Designing a nanobody against a DUF35 domain-containing protein

A surface that mixes hydrophobic and charged side chains poses an awkward problem: a binder has to cover the nonpolar groups without stripping water from charges that it leaves unpaired. The target here, a DUF35 domain-containing protein from Burkholderiaceae, has such a site, made of strands and neighbouring loops. All structures and binding effects described are computed estimates and would need confirming by experiment.

Target sequence: MAALTVFECAACGHREFPRPLLCPACGGMQFVAADAGRGRVEEVTALHRRSADGDELAWLATVLTGAGPRVIARLDDAPGQGAVVALRIDADGAIRAEPV

Starting nanobody (VHH): DVQLVESGGGLVQPGGSLRLSCAASGFTFSSNALGWFRQAPGKEREFIGAINSNGDEEYYAISERGRFTISRDNSKNTLYLQMNSLRPEDTAVYYCAARSRGLMGHIFTHGAEYWGQGTLVTVSS

Backbone model:
């Protein structure tokens, strides 16, 4: 797991997640990593997750990152609305949030 | 242009099964999560489930209670929905949904950018 970064347009500084083909602000095609920072939980949904590891309850949240973009992250437990979270991403692009 | 075309709907008796297909084109299918939604007459569009880009994680609305299974075949650019133990309340138009840049979670919370025209499933004796 690594700390979450978002994509910052190298030409104009617009931040986006996930990586777009073209910057929506200026049309640039080059992006650099920017730290997402801490996030704040907005919308939360419970779902059944089915995978090779079995079936479980999954908590997914929309998280407003400190860097600006919103991301969808998985949590281990139902978060309080508005909870502040740390954000990490694995090599497969799955985002996890942990309360701070 | 992104196109999603659902098929496999029809009339089925309660307790029956159907398999829906969604043929996709106009985007890199294997790089995108996909989802299924439905809309019954007079109701809002309802999330059924989603599957990540390589097909190794599936997410389902808690209300479906294990009756539906999503799968995908990236070699055929096709998404599937297997529906079992159908009930009259499953009667709806079923939609395949995608986002061109979306991760799985964006389908859940931001809705889809692209929708098929839908396929009607009627569950009735």
């Amino acid at each position: 797991m690594a700390a979450l970064t978002v994509f910052e347009c190298a030409a104009c500084g617009h931040r986006e997640f996930p990586r777009p083909l073209l910057c929506p602000a200026c049309g640039g095609m080059q992006f650099v990593a920017a730290d997402a920072g801490r996030g704040r939980v907005e919308e939360v949904t419970a779902l059944h997750r089915r995978s090779a590891d079995g079936d479980e309850l999954a908590w997914l949240a929309t998280v407003l990152t400190g860097a600006g973009p919103r991301v969808i992250a998985r949590l281990d437990d139902a978060p309080g609305q508005g909870a502040v979270v740390a954000l990490r991403i694995d090599a497969d692009g799955a985002i996890r949030a942990e309360p701070v | 242009d992104v196109q999603l075309v659902e098929s496999g709907g029809g009339l089925v008796q309660p307790g029956g099964s159907l398999r829906l297909s969604c043929a996709a084109s106009g985007f890199t299918f294997s790089s995108n999560a996909l989802g299924w939604f439905r809309q019954a007459p007079g109701k809002e569009r309802e999330f059924i489930g989603a599957i990540n880009s390589n097909g190794d994680e599936e997410y389902y609305a808690i209300s479906e209670r294990g009756r539906f299974t999503i799968s995908r075949d990236n070699s055929k650019n096709t998404l599937y929905l297997q529906m079992n133990s159908l009930r009259p309340e499953d009667t709806a138009v079923y939609y395949c949904a995608a986002r061109s840049r979306g991760l799985m979670g964006h389908i859940f919370t931001h809705g889809a950018e692209y929708w098929g025209q839908g396929t009607l499933v009627t569950v009735s004796s």

Residues are numbered sequentially along each chain, not by an antibody scheme. Each variant is made from the best design so far, called the parent, and compared with it. The starting nanobody has no reliably predicted position on the target.

Together, Y59N in CDR2 and G105A in CDR3 are predicted to leave the binder holding the target less tightly. One replaces an aromatic ring with a small amide, and the other adds a methyl group to a flexible loop position. Neither parent nor variant can be placed with confidence, so contacts offer no explanation, and the two effects cannot be separated. Both substitutions are dropped.

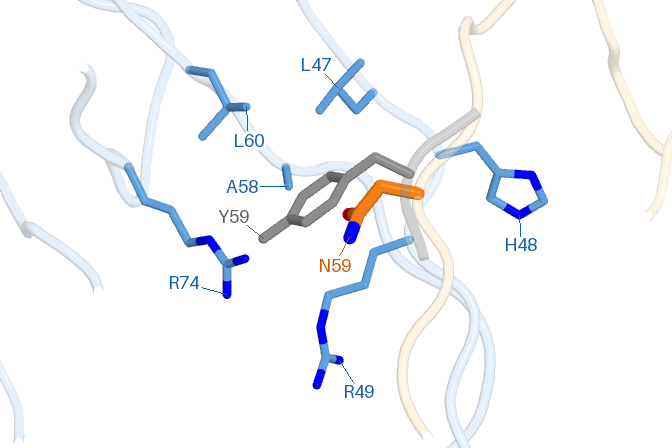
Y59N, with the old side chain in gray, the new one in orange, and target residues including L47, R49, A58 and R74 in blue. The close-ups each come from a single predicted structure, whose polar contacts are dashed; the description keeps to bonds found in a majority of the models.

Bearing Y59Q alone, the binder is predicted to bind less strongly. Its placement is still uncertain, but this single change suggests that a flexible polar amide is a poor replacement for the ring at position 59. The parent stays.

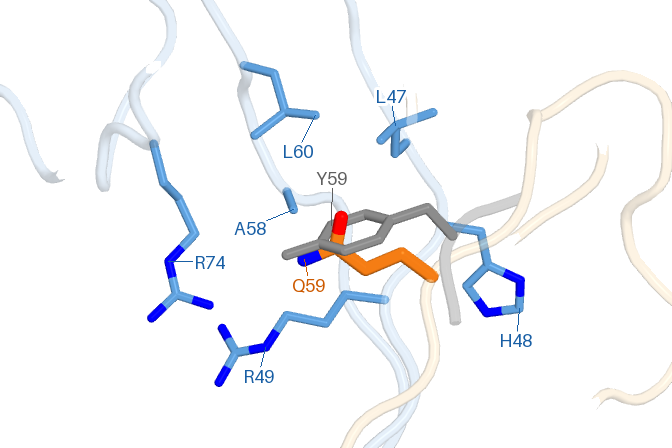
Y59Q beside target L47, H48, R49, A58, L60 and R74.

The binder is altered by R101G in CDR3, and its predicted grip stays about as it was. This variant can be placed on the target, but G101 makes no lasting contact there. Removing the long, positive side chain brings no clear benefit, and the substitution is not kept.

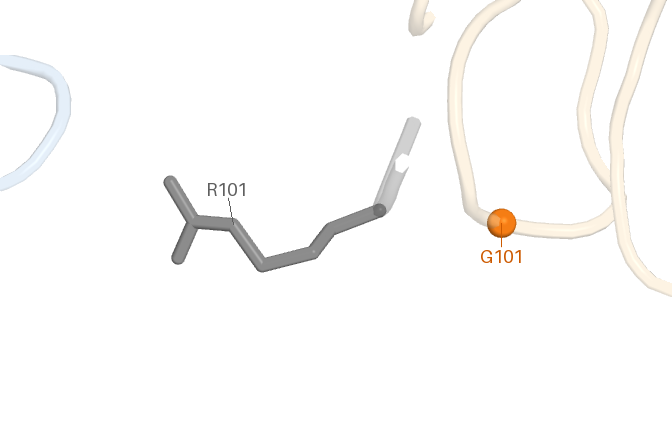
R101G, with the old binder laid onto the new pose and no target residue near enough to draw.

Predicted binding after R101V is also about the same, this time without a dependable pose. Arginine, glycine and branched valine all fare alike, which suggests that position 101 matters little in the starting design. R101 remains.

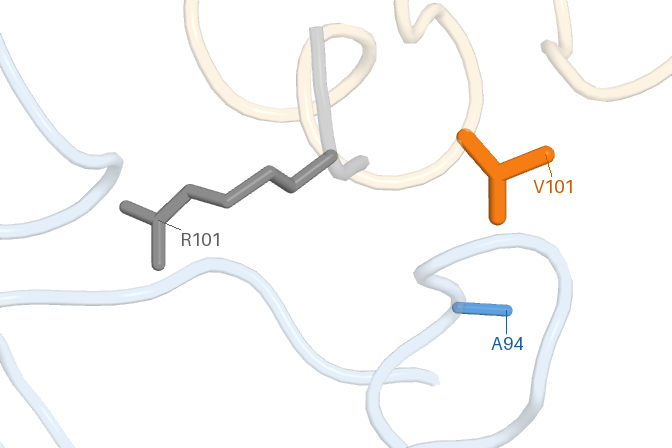
R101V near target A94, with the old binder laid onto the new pose.

Carrying Y59F, the binder is improved in predicted binding relative to the parent. It now takes up a defined pose, with F59 lying against L47, R49, A58 and R74 on the target's strands. Only a hydroxyl has been removed. Leucine, alanine and the hydrocarbon stems of arginines can all accommodate a nonpolar ring, whereas a hydroxyl may have to shed water there without finding a good partner. This variant becomes the parent.

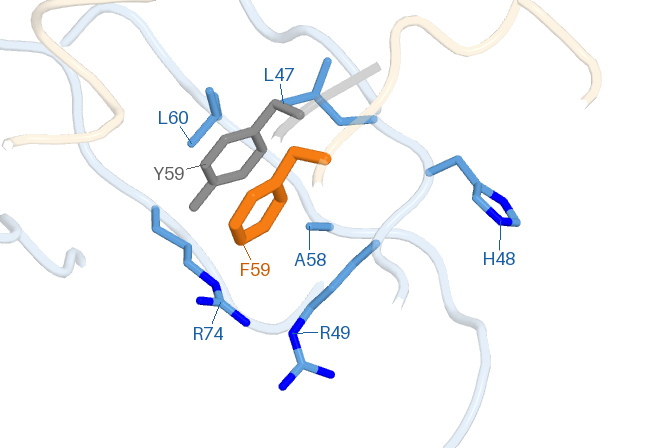
Y59F among target L47, H48, R49, A58, L60 and R74.

The CDR3 pair L103Q and F108S is expected to leave the binder attached about as tightly as before. In the parent, L103 rests on target G93, and F108 on target L47 and L60. In the variant the pose shifts: Q103 meets target F17, S108 has no steady partner, and binder H106 leaves target F17 and P18. The contacts do not explain why losing this nonpolar packing costs so little. Neither substitution is carried forward.

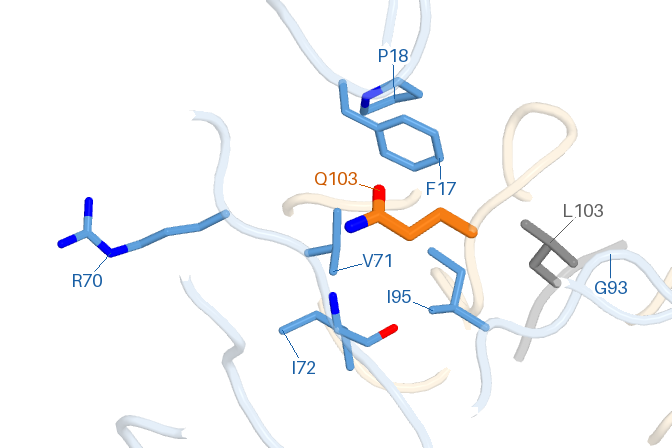
L103Q with target residues including F17, P18, I72 and G93, the old binder laid onto the new pose.

With E57W in CDR2, the binder is predicted to bind far less strongly. The parent's E57 forms salt bridges with target R49 and R74, while the variant can no longer be placed reliably. A bulky, neutral indole cannot balance those neighbouring positive charges, so the carboxylate probably helps to anchor the loop. E57 stays.

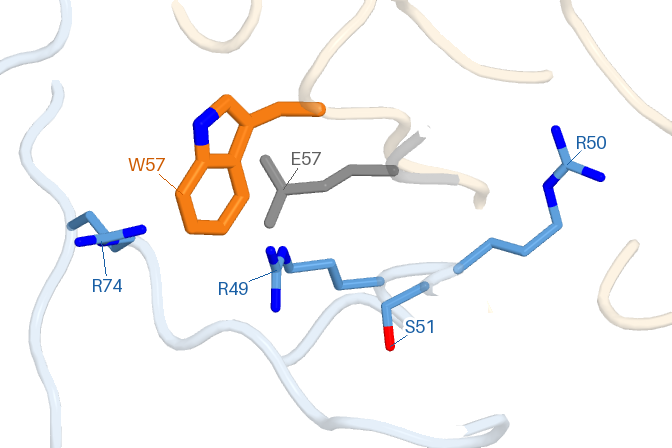
E57W beside target R49, R50, S51 and R74.

The binder is altered by G105D, and its modelled grip is thereby tightened. G105 only grazes target I72, whereas D105 lies against target L60 and R74 and forms a salt bridge with the arginine. Elsewhere, binder E57 settles against target R49, binder L103 reaches target P18, and binder H106 hydrogen-bonds to the backbone of target I72. Binder R99 and H106 give up their packing against target P18, and H106 also leaves target F17. The added charge pair is the likeliest source of the gain, and D105 joins F59 in the parent.

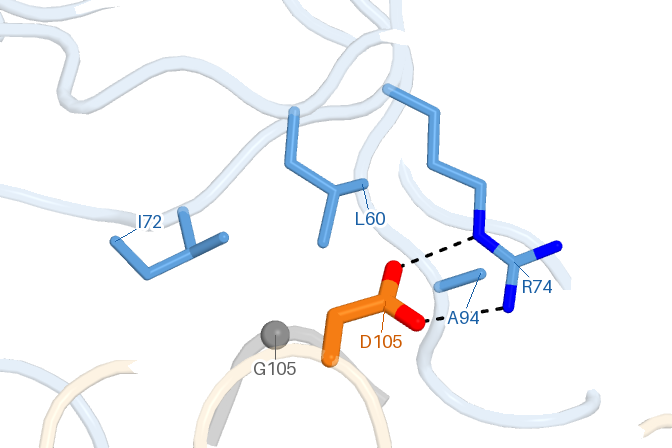
G105D with target L60, I72, R74 and A94.

Computed binding after F108H is weaker. F108 covers target T45 and L47 in this parent, but the smaller, more polar histidine finds no stable contact. The pose shifts, taking binder L103 off target P18 and costing binder D105 both its contact with target L60 and its salt bridge to target R74. Serine was tolerated here alongside L103Q, before D105 was present, so the penalty may come from disturbing that bridge more than from polarity itself. The parent is retained.

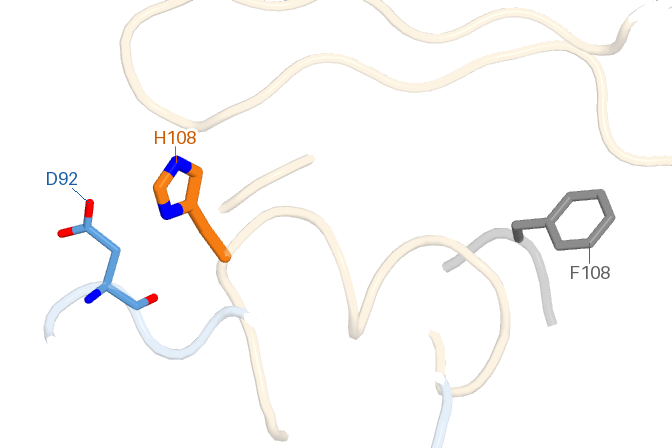
F108H and target D92, with the old binder laid onto the new pose.

Carrying R99Q in CDR3, the binder is essentially unchanged in predicted binding. R99 only brushes target P18, and Q99 has no persistent contact. The contact of binder D105 with target L60 disappears, as does the hydrogen bond from binder H106 to target I72, suggesting that neither is critical. The substitution is not kept.

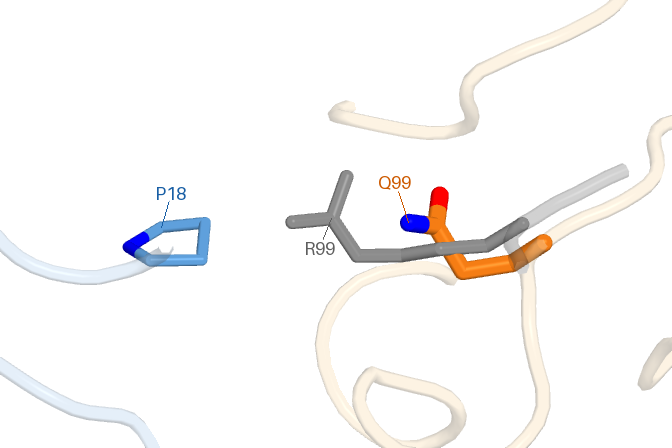
R99Q near target P18.

F59R is predicted to leave the binder holding the target far less tightly. The ring's packing against target L47, R49, A58 and R74 gives way to an uncertain pose. Arginine removes the aromatic surface and brings a positive charge toward the target's own arginines, and both effects probably contribute. F59 stays.

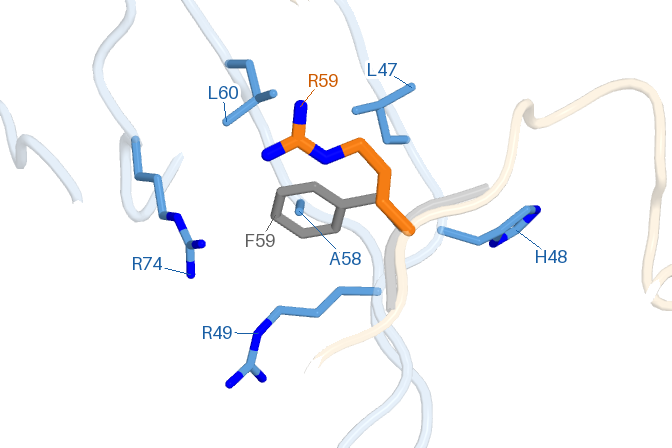
F59R laid onto the earlier design's pose, with target residues including L47, R49, A58 and R74.

Bearing F59W, the binder is also computed to bind far less strongly. W59 keeps the phenylalanine's target partners and adds target L60, but CDR3 loses contacts: binder L103 with target P18, binder D105 with target L60, and the hydrogen bond from binder H106 to target I72. The larger ring may crowd the adjacent loop, although these losses do not fully explain so large a penalty. Touching more of the target need not mean fitting it better, and the variant is dropped.

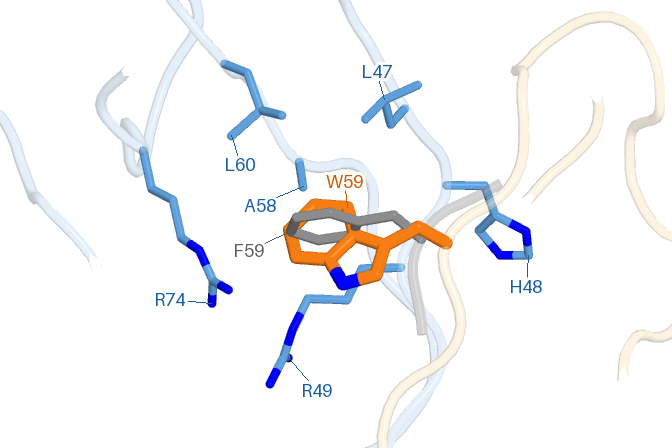
F59W among target L47, H48, R49, A58, L60 and R74.

The binder is altered by F59Y, which restores the starting residue, and its predicted grip is loosened. Tyrosine still meets target L47, R49 and A58 but no longer R74. Binder L103 leaves target P18, and binder H106 loses its hydrogen bond to target I72. The hydroxyl thus appears unfavourable with or without D105, and the parent keeps phenylalanine.

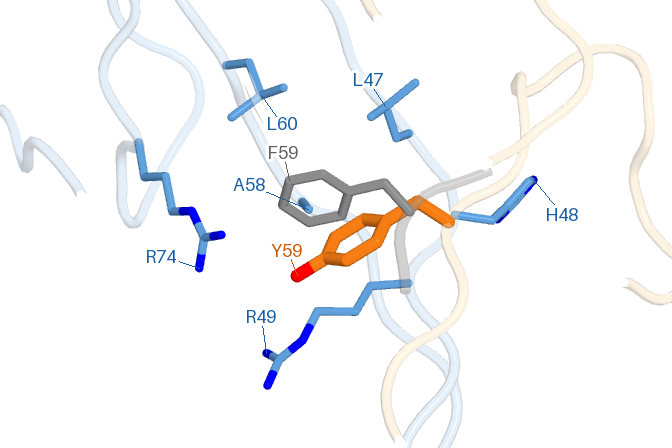
F59Y beside target L47, H48, R49, A58, L60 and R74.

Modelled binding after D105I is weaker. Aspartate's packing against target L60 and R74 and its salt bridge are gone, and isoleucine makes no steady contact in their place. Binder E57 and L103 also lose their packing against target R49 and P18, respectively. As both glycine and isoleucine fall short of aspartate, this position seems to reward negative charge more than bulk. D105 stays.

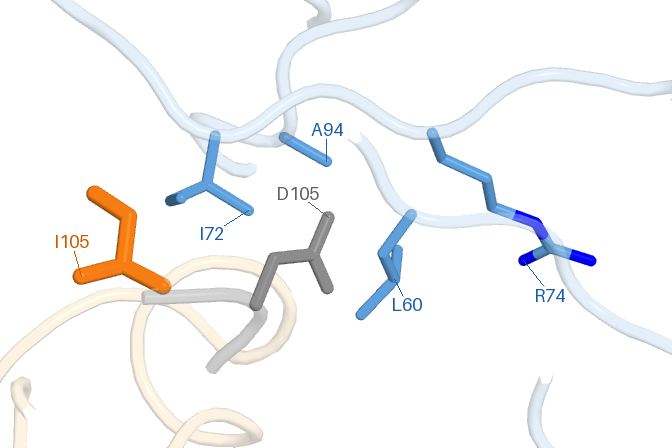
D105I with target L60, I72, R74 and A94.

Carrying G102R and F108I together in CDR3, the binder is predicted to improve on the parent. G102 only skims target D92, G93 and A94, whereas R102 lies against the loop residue D92 and forms a salt bridge with it. I108 stays on target L47 and exchanges target T45 for L60, a reasonable setting for an aliphatic side chain. Binder L103 moves from target P18 to A94, binder D105 loses packing against target R74 but keeps the salt bridge, and binder H106 loses its backbone hydrogen bond to the target. Either substitution could account for the gain, and both pass into the new parent.

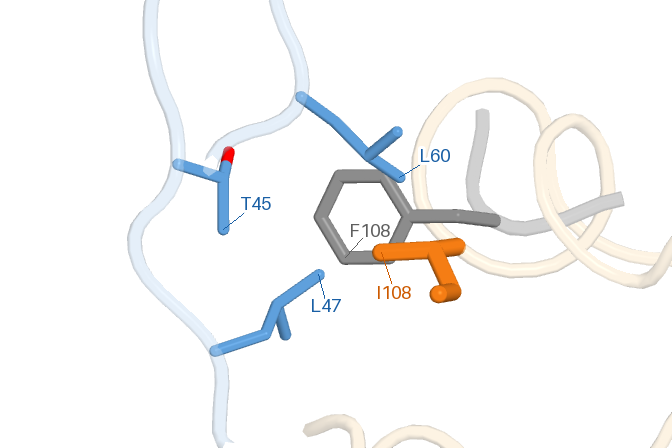
F108I beside target T45, L47 and L60.

R101S with R102L is expected to leave the binder less tightly bound. R101 has only a glancing contact with target P18, while R102 pairs with target D92, and neither replacement engages the target steadily. Given the earlier tolerance at position 101, loss of the R102 salt bridge is a plausible cause, but this variant does not isolate it. Both arginines stay.

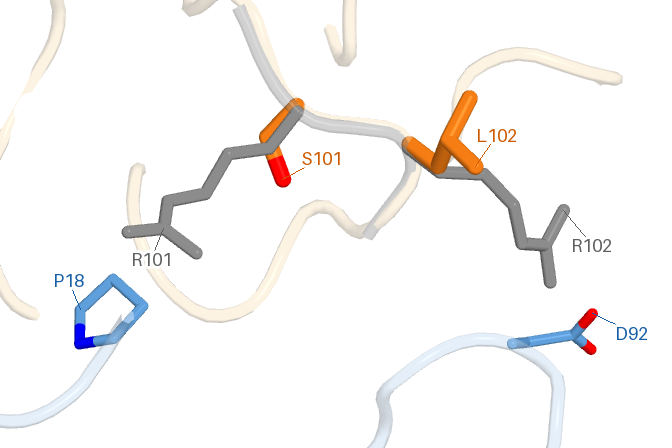
R102L and R101S with target P18 and D92.

Bearing H106V in CDR3, the binder is predicted to bind far less strongly. H106 rests against target I72, while the shorter, branched valine merely grazes target L60. Binder F59 and D105 both lose contact with that leucine, and the salt bridge from D105 to target R74 breaks. The histidine may therefore help to hold the loop in a shape that lets its neighbours engage. It is retained.

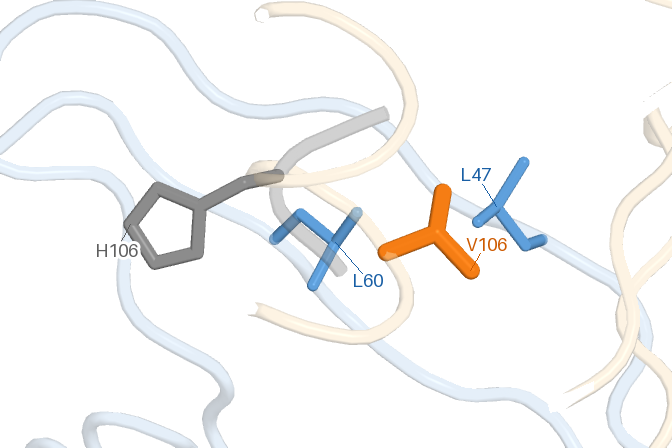
H106V with target L47 and L60, the old binder laid onto the new pose.

The binder is altered by N32Y in CDR1, and its computed grip is tightened. Neither asparagine nor tyrosine makes a steady contact with the target, so direct contacts do not explain the result. Binder R102 gains a hydrogen bond to the backbone of target A91 and a contact with target G93, binder L103 returns from target A94 to P18, and binder F59 leaves target L60. The tyrosine may act indirectly by influencing how CDR3 sits. It is kept.

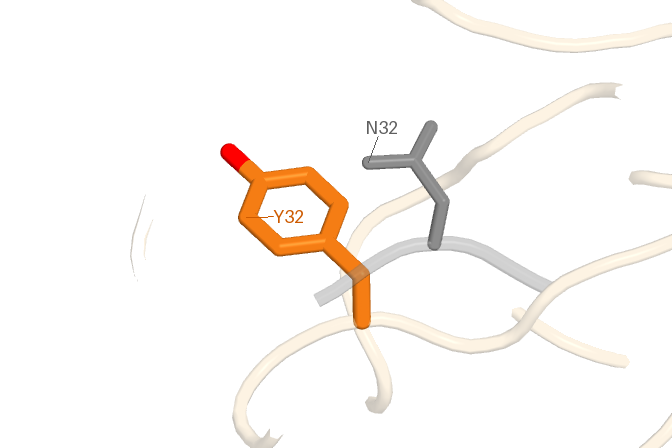
N32Y, with no target residue near enough to draw.

The best design overall carries N32Y, Y59F, G102R, G105D and F108I. Its predicted binding is far better than that of the starting nanobody, and its interface is modelled with confidence.

Final sequence: DVQLVESGGGLVQPGGSLRLSCAASGFTFSSYALGWFRQAPGKEREFIGAINSNGDEEFYAISERGRFTISRDNSKNTLYLQMNSLRPEDTAVYYCAARSRRLMDHIITHGAEYWGQGTLVTVSS

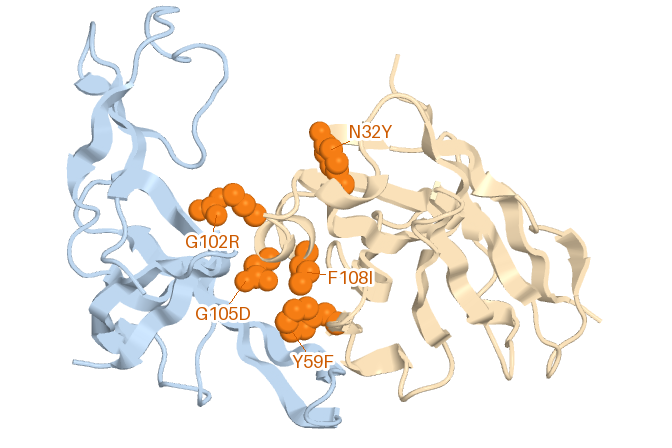
The whole final complex, with the target in pale blue, the binder in pale orange, and side chains that differ from the start as orange spheres.

The predictions favour a binder that meets the target's arginines with acids and fits a plain aromatic ring beside them. Binder E57 pairs with target R49 and R74, and binder D105 also pairs with R74. Binder F59 lies against those arginines and target L47 and A58, and phenylalanine is the best of the residues tried there. In CDR3, the predictions favour histidine at 106, against target I72. They also favour, as a pair, arginine at 102 by the target's D92 loop and isoleucine at 108 over target L47 and L60. Tyrosine at binder position 32 appears to help indirectly.

Other modelled contacts surround this core but are untested by substitution. Binder E58 and Y60 form backbone-to-backbone hydrogen bonds with target R50 and H48, respectively, the binder's framework residues F47 and I62 help cover target L47, and binder T109 and H110 lie against target I72. Binder positions 99 and 101 tolerate change in earlier parents, although R101 forms a salt bridge with target D92 in the final design and may be less free there.

The predictions argue against replacing the binder's acids at 57 and 105 with hydrophobic side chains, against valine at 106 or histidine at 108, and against removing both arginines at 101 and 102. At position 59, they disfavour every replacement tried that is larger or more polar than phenylalanine, or positively charged.